Mutating a nanobody against a fungal phosphorelay protein

The target is a phosphorelay intermediate protein from Dikarya.

Target sequence: MTTLESLPEDVIDIEVFGQLLEMDEEDEREFSQSLVWNYFEQAESTFASMDTALAEKNLQELSTLGHFLKGSSAAVGVIKVRDSCEAMQHYGKQFDADADSPIDEETALSKLTQRLSSVKEEYREAEKVLRTFFGA

Starting nanobody, numbered sequentially rather than by an antibody scheme: EVQLVESGGGLVQAGGSLRLSCAASGFTFRGNLTTWYRQAPGKEREWVAAINTNDLIRYADSVKGRFTISRDNSKNTVYLQMNSLKPEDTAVYYCNVLPLEGVVDDYNYWGQGTQVTVSS

Structure prediction before any mutation:
Amino acid sequence: MTTLESLPEDVIDIEVFGQLLEMDEEDEREFSQSLVWNYFEQAESTFASMDTALAEKNLQELSTLGHFLKGSSAAVGVIKVRDSCEAMQHYGKQFDADADSPIDEETALSKLTQRLSSVKEEYREAEKVLRTFFGA
Amino acid sequence: EVQLVESGGGLVQAGGSLRLSCAASGFTFRGNLTTWYRQAPGKEREWVAAINTNDLIRYADSVKGRFTISRDNSKNTVYLQMNSLKPEDTAVYYCNVLPLEGVVDDYNYWGQGTQVTVSS
């Protein structure tokens, strides 16, 4: 059985994810795995919705979708996706949290385009790690 | 706005039973992880029972066979049936939701708690 300490700490928040594992029956991972697989389904559906919202230049919808996936990612401990989604939530409100400044619509759409591409890669990294952890 | 309200706590003699309720407004329990926690005076909060997004249920070893968690989606309520209560079950019991679907504002929602006191 793969151990919690084998997970890359820059990808998975070990304290958060470990709390989910504590709820599993001894020597099995059914409870936690079902939560993680639900997260995978929700994340992939959310990315598809983000693609649509970006094509429609719908900043409010992108902010809502970013907020949603930030919460889901935080709940499972997927650090990079959580952080990227928080940035996207703010870009959708025409705000750059890292620069602590408002941005215009054109800049927000440009940053969302770049961040959506990178967050999908961050997600696939985490997905690979977690699927390996559960042996699927 | 999301609110969780626990109820059903009280004073009971050892060996007795209580049924706790956690009523939700502003979201539904379906599709979310719900966990009962408890915190005794001077101790860290500990999980007690959980029901996940797929209705799988888990109990802490200290309460297995005595406590039962359930969810009634028609009433948007999660329950904790506590049987064969012991003095060491004395604590404030909290309902917690870890939202994985239908989230609006926070990663983590807590109720205000309900006191359970088991006299010897």

All structures and binding outcomes here are computed predictions, not measurements.

When introduced into the starting binder, L33I/D106N is predicted to impair binding severely. Binder L33, in CDR1, originally packs against target F31 and L35, while D106, in CDR3, only grazes target H67. The variant has no reliable pose, so neither mutation can be singled out. The starting design remains the incumbent, the best design so far.

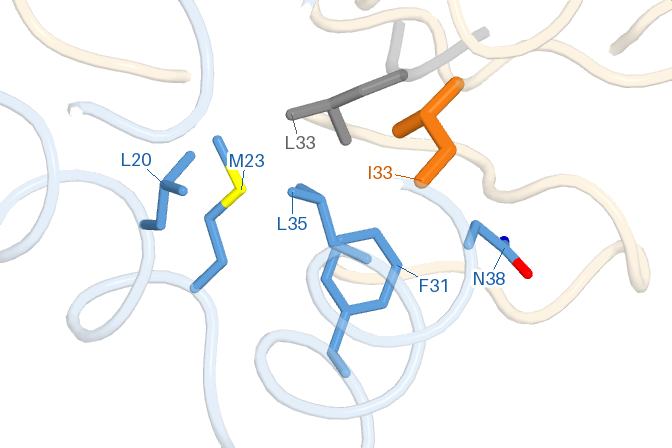
L33I near target M23, F31 and L35, with the old side chain gray, the new one orange and target residues blue. In every panel, a dashed line is a polar contact in that particular model; only those that persist from model to model count as bonds in the text.

If the binder undergoes N52F/L100F, its complex is expected to form more readily. In CDR2, F52 gives up asparagine's hydrogen bonds to target S34 and the F31 backbone, and lies against target L35 and N38. In CDR3, L100 only brushes the target, whereas F100 settles onto its L35, A75 and V76. The larger rings probably cover this nonpolar patch better, though their contributions are not separated here. Both mutations are carried forward.

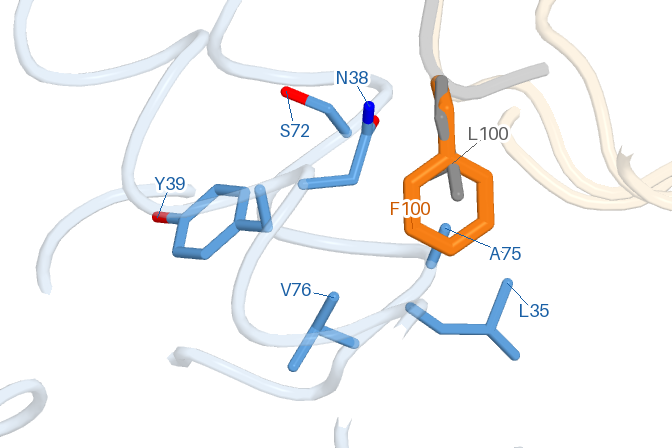
L100F beside target L35, A75 and V76.

F29L/L98R seems, in the model, to help binding greatly. Position 29, in CDR1, makes no lasting contact with either side chain. In CDR3, L98 barely reaches target L20 and A75, but R98 packs against both and hydrogen-bonds to target Q19 and the backbones of V16 and A75. Arginine's long stem and hydrogen-donating tip make it the likelier source of the gain. Binder E101 also acquires a hydrogen bond to target Q42. This variant becomes the incumbent.

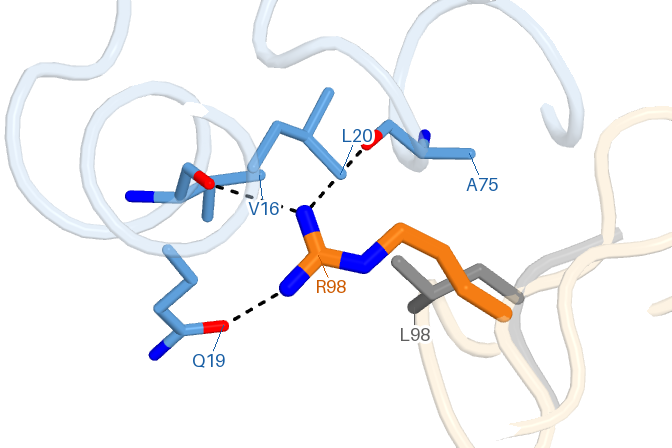
L98R among target V16, Q19, L20 and A75.

For F100W/D105T, the predicted binding outlook is negative. W100 keeps the phenylalanine's contacts, extends to target N38, Y39 and Q42, and hydrogen-bonds to the target's L35 backbone. However, T105, in CDR3, lacks the aspartate's salt bridge to target K70, and binder E101 loses its bond to Q42. These polar losses may outweigh the broader packing, and the incumbent stays.

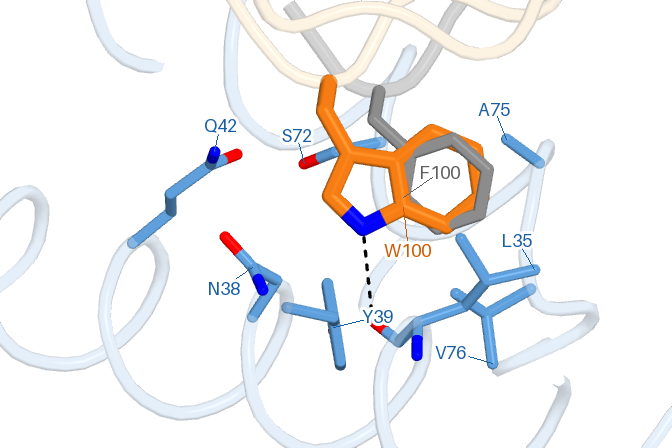
F100W near target L35, N38, Y39 and Q42.

Introduced alone, V103L is predicted to improve binding. In CDR3, valine rests only on target H67, while leucine also reaches target T64 and F68. The extra carbon apparently lets a nonpolar side chain span this stretch of helix. The gain comes even though binder R58 loses its salt bridge to target E25 and its hydrogen bond to the M23 backbone. L103 joins the incumbent.

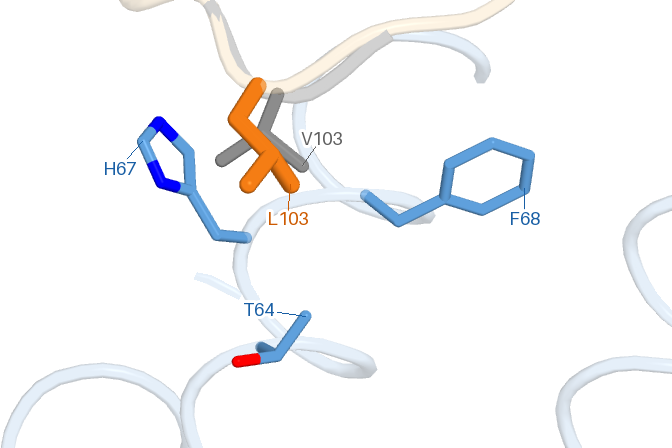
V103L against target T64, H67 and F68.

If the binder undergoes the reversion R98L, the complex is expected to form far less readily. Leucine cannot supply the hydrogen bonds to target V16, Q19 and A75, and it only skims L20 and A75. Because nothing else is mutated, this variant isolates the value of the arginine and supports crediting it with the earlier gain. R98 is kept.

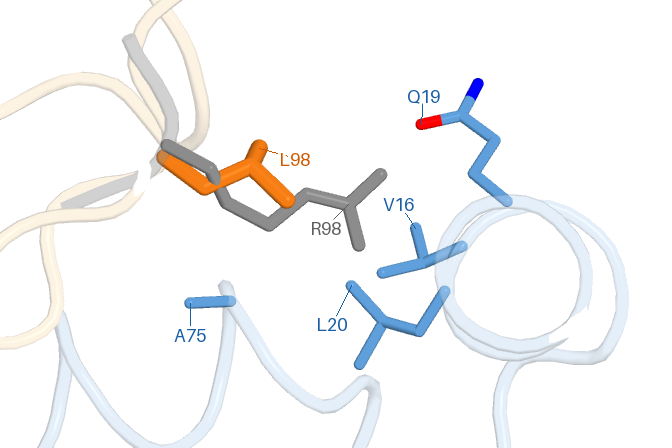
R98L near target V16, Q19, L20 and A75.

R58I seems to hurt predicted binding badly. In the incumbent, this CDR2 arginine packs against target F31, and isoleucine retains that contact while adding target M23. Elsewhere, binder T35 leaves M23 and binder E101 loses its bond to Q42. The contacts do not readily explain so large a drop, although a positive charge may suit the nearby acidic target residues E25 and E30. The incumbent is unchanged.

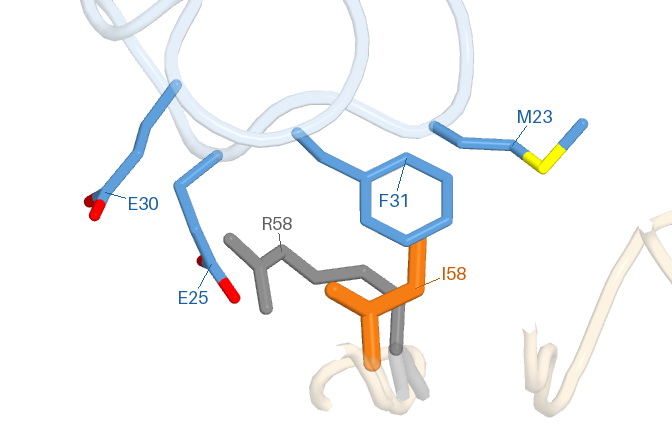
R58I near target M23, E25, E30 and F31.

The computed outlook for R98S/G102D is strongly negative. Serine is too short to reproduce the arginine's hydrogen bonds and makes only glancing contact with target A75. In CDR3, D102 grazes target F68 just as glycine does, while neighboring binder E101 loses hold of target Q42 and F68. Losing R98 could suffice to explain the result, but the added charge may contribute. Neither mutation is retained.

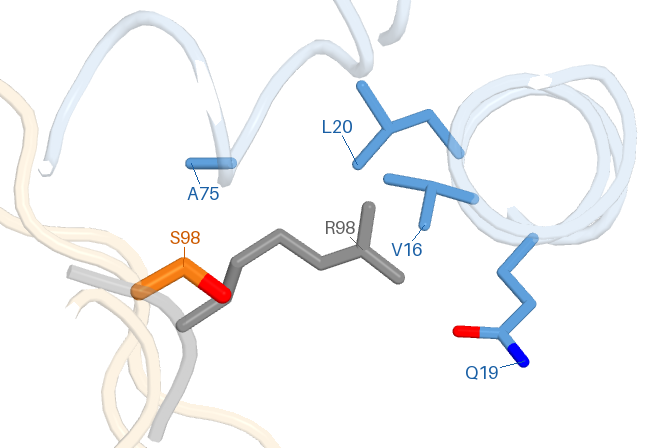
R98S near target V16, Q19, L20 and A75.

When introduced into the incumbent, F100L is predicted to impair binding. Firm packing on target L35, A75 and V76 gives way to light contact, and the bond from binder E101 to target Q42 disappears. This single reversion shows that phenylalanine matters in its own right, presumably because leucine underfills the site. F100 stays.

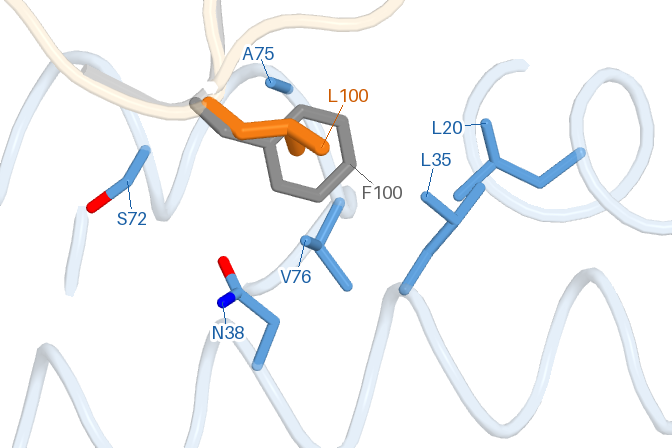
F100L beside target L35, A75 and V76.

With L56I, the complex is expected to form about as readily as before. In CDR2, leucine touches target F31 and S34, whereas isoleucine keeps only F31. Binder T35 also loses contact with target M23. Either nonpolar isomer appears adequate against the F31 ring, and with no gain the incumbent keeps L56.

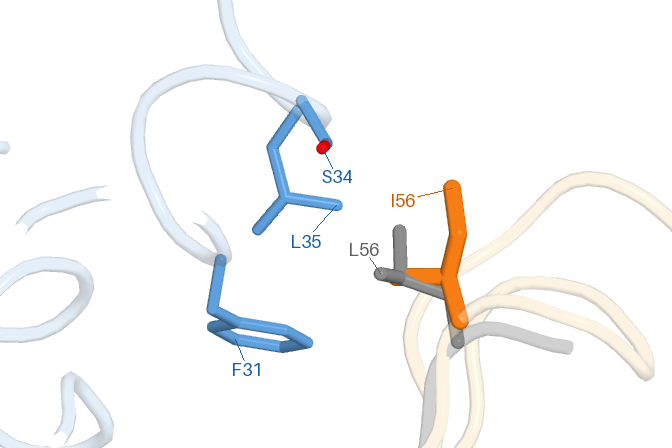
L56I near target F31, S34 and L35.

G102P/Y107W seems to hurt modelled binding. Proline packs against target F68 more closely than glycine does, but W107, in CDR3, trades the tyrosine's contacts with target V16 and A74 for G71. Binder R98 also loses its hydrogen bonds to the target's V16 and A75 backbones. A stiffer loop or a bulkier ring may displace the arginine, and the variant is set aside.

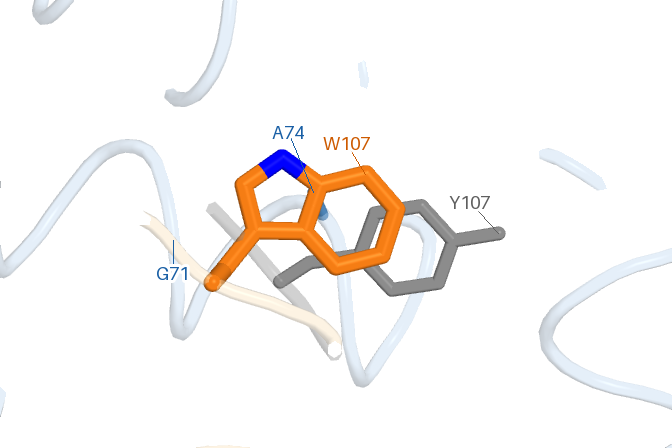
Y107W near target G71 and A74, with the old binder laid onto the new pose.

For L56G/R98W, the predicted outlook is negative. Glycine has no side chain to pack with and scarcely meets target F31. W98 spreads over target V16, Q19, L20, M23 and A75 but makes none of the arginine's hydrogen bonds. The drop is smaller than with leucine or serine at 98, suggesting that bulk partly compensates, though the accompanying mutation clouds the comparison. The incumbent stands.

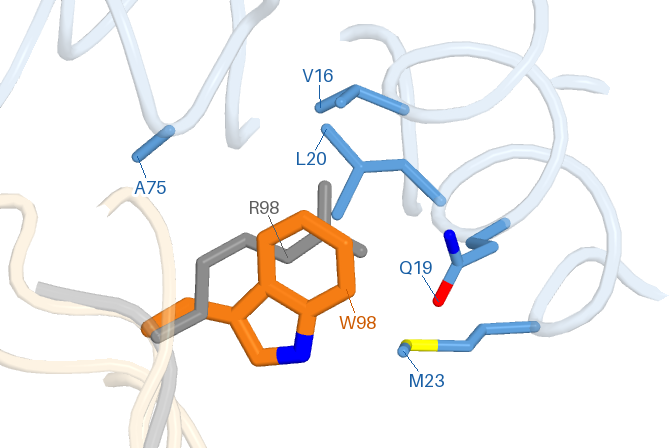
R98W among target V16, Q19, L20, M23 and A75.

Introduced together, F100Y/L103M is predicted to impair binding greatly. Y100 preserves the packing on target L35, A75 and V76 and gains a backbone-mediated hydrogen bond with target Q42, while binder E101 loses its own bond to that residue. M103 keeps target T64 and H67 but misses F68. A hydroxyl in a nonpolar site could be costly, as could the thinner packing, but these modest changes do not clearly account for the size of the loss. Both mutations are dropped.

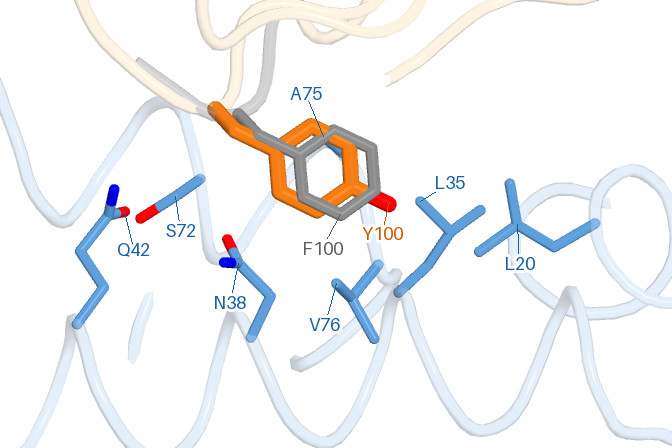
F100Y near target L35, Q42, A75 and V76.

If the binder undergoes R58D/D105Y, the complex is expected to form much less readily. D58 still touches target F31 but puts a negative charge near target E25. Y105 makes no stable contact, forfeiting the hydrogen bond to target H67 and the salt bridge to K70, and binder L103 slips off H67. Both mutations plausibly worsen the charge match, so neither takes sole blame. The incumbent remains.

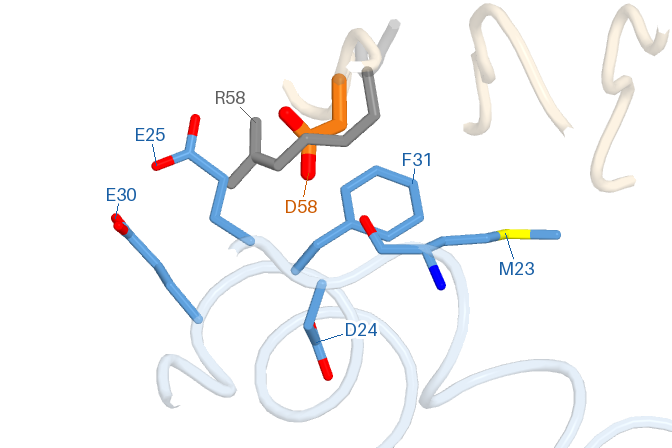
R58D near target D24, E25, E30 and F31.

L103W/N108L seems to hurt predicted binding. W103 still packs on target T64 and F68, but meets H67 through a backbone hydrogen bond instead of packing. Position 108, in CDR3, barely reaches target Q19 with either residue. Binder R98 loses its bond to the target's V16 backbone, hinting that the variant shifts the loop. It is not adopted.

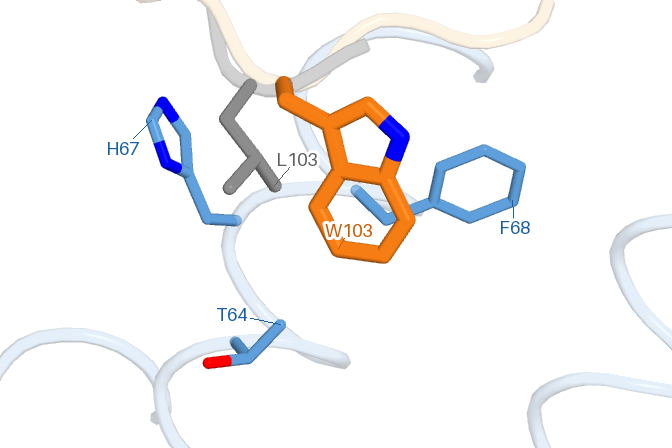
L103W against target T64, H67 and F68.

The best design overall carries F29L/N52F/L98R/L100F/V103L. It has a confidently modelled interface and is predicted to bind far better than the starting nanobody.

Final sequence: EVQLVESGGGLVQAGGSLRLSCAASGFTLRGNLTTWYRQAPGKEREWVAAIFTNDLIRYADSVKGRFTISRDNSKNTVYLQMNSLKPEDTAVYYCNVRPFEGLVDDYNYWGQGTQVTVSS

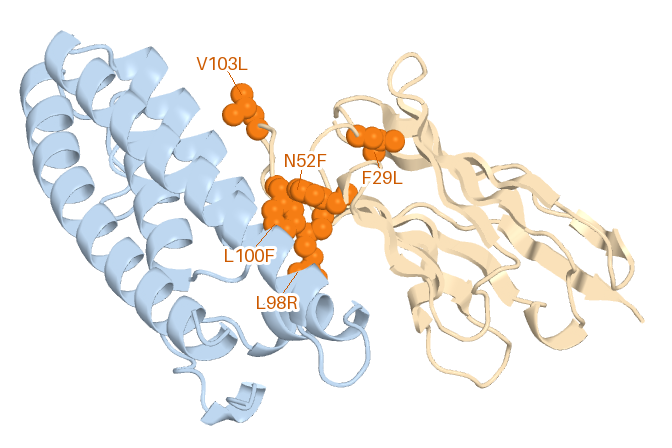
The final complex, with the target pale blue, the binder pale orange and side chains that differ from the start as orange spheres.

The predictions favor a binder whose CDR3 combines well-fitted packing with anchored polar groups. Position 98 wants arginine, long enough to lie on target L20 and A75 while hydrogen-bonding to Q19 and the backbone. Position 100 favors phenylalanine against target L35, A75 and V76, and position 103 favors leucine across target T64, H67 and F68. Binder E101 facing target Q42, D105 facing K70, and Y107 against V16 and A74 look worth preserving, although no variant tests them alone.

In CDR2, the predictions favor keeping R58 and accept leucine or isoleucine at 56, both against target F31. Binder F52 on target L35 and N38 is compatible with this interface, but its own contribution is unproven. The changes to avoid are replacing either arginine, shrinking F100, and probably adding negative charge near target E25. Bulk alone is a poor guide, since every variant that introduces a tryptophan is predicted to bind less well than its incumbent.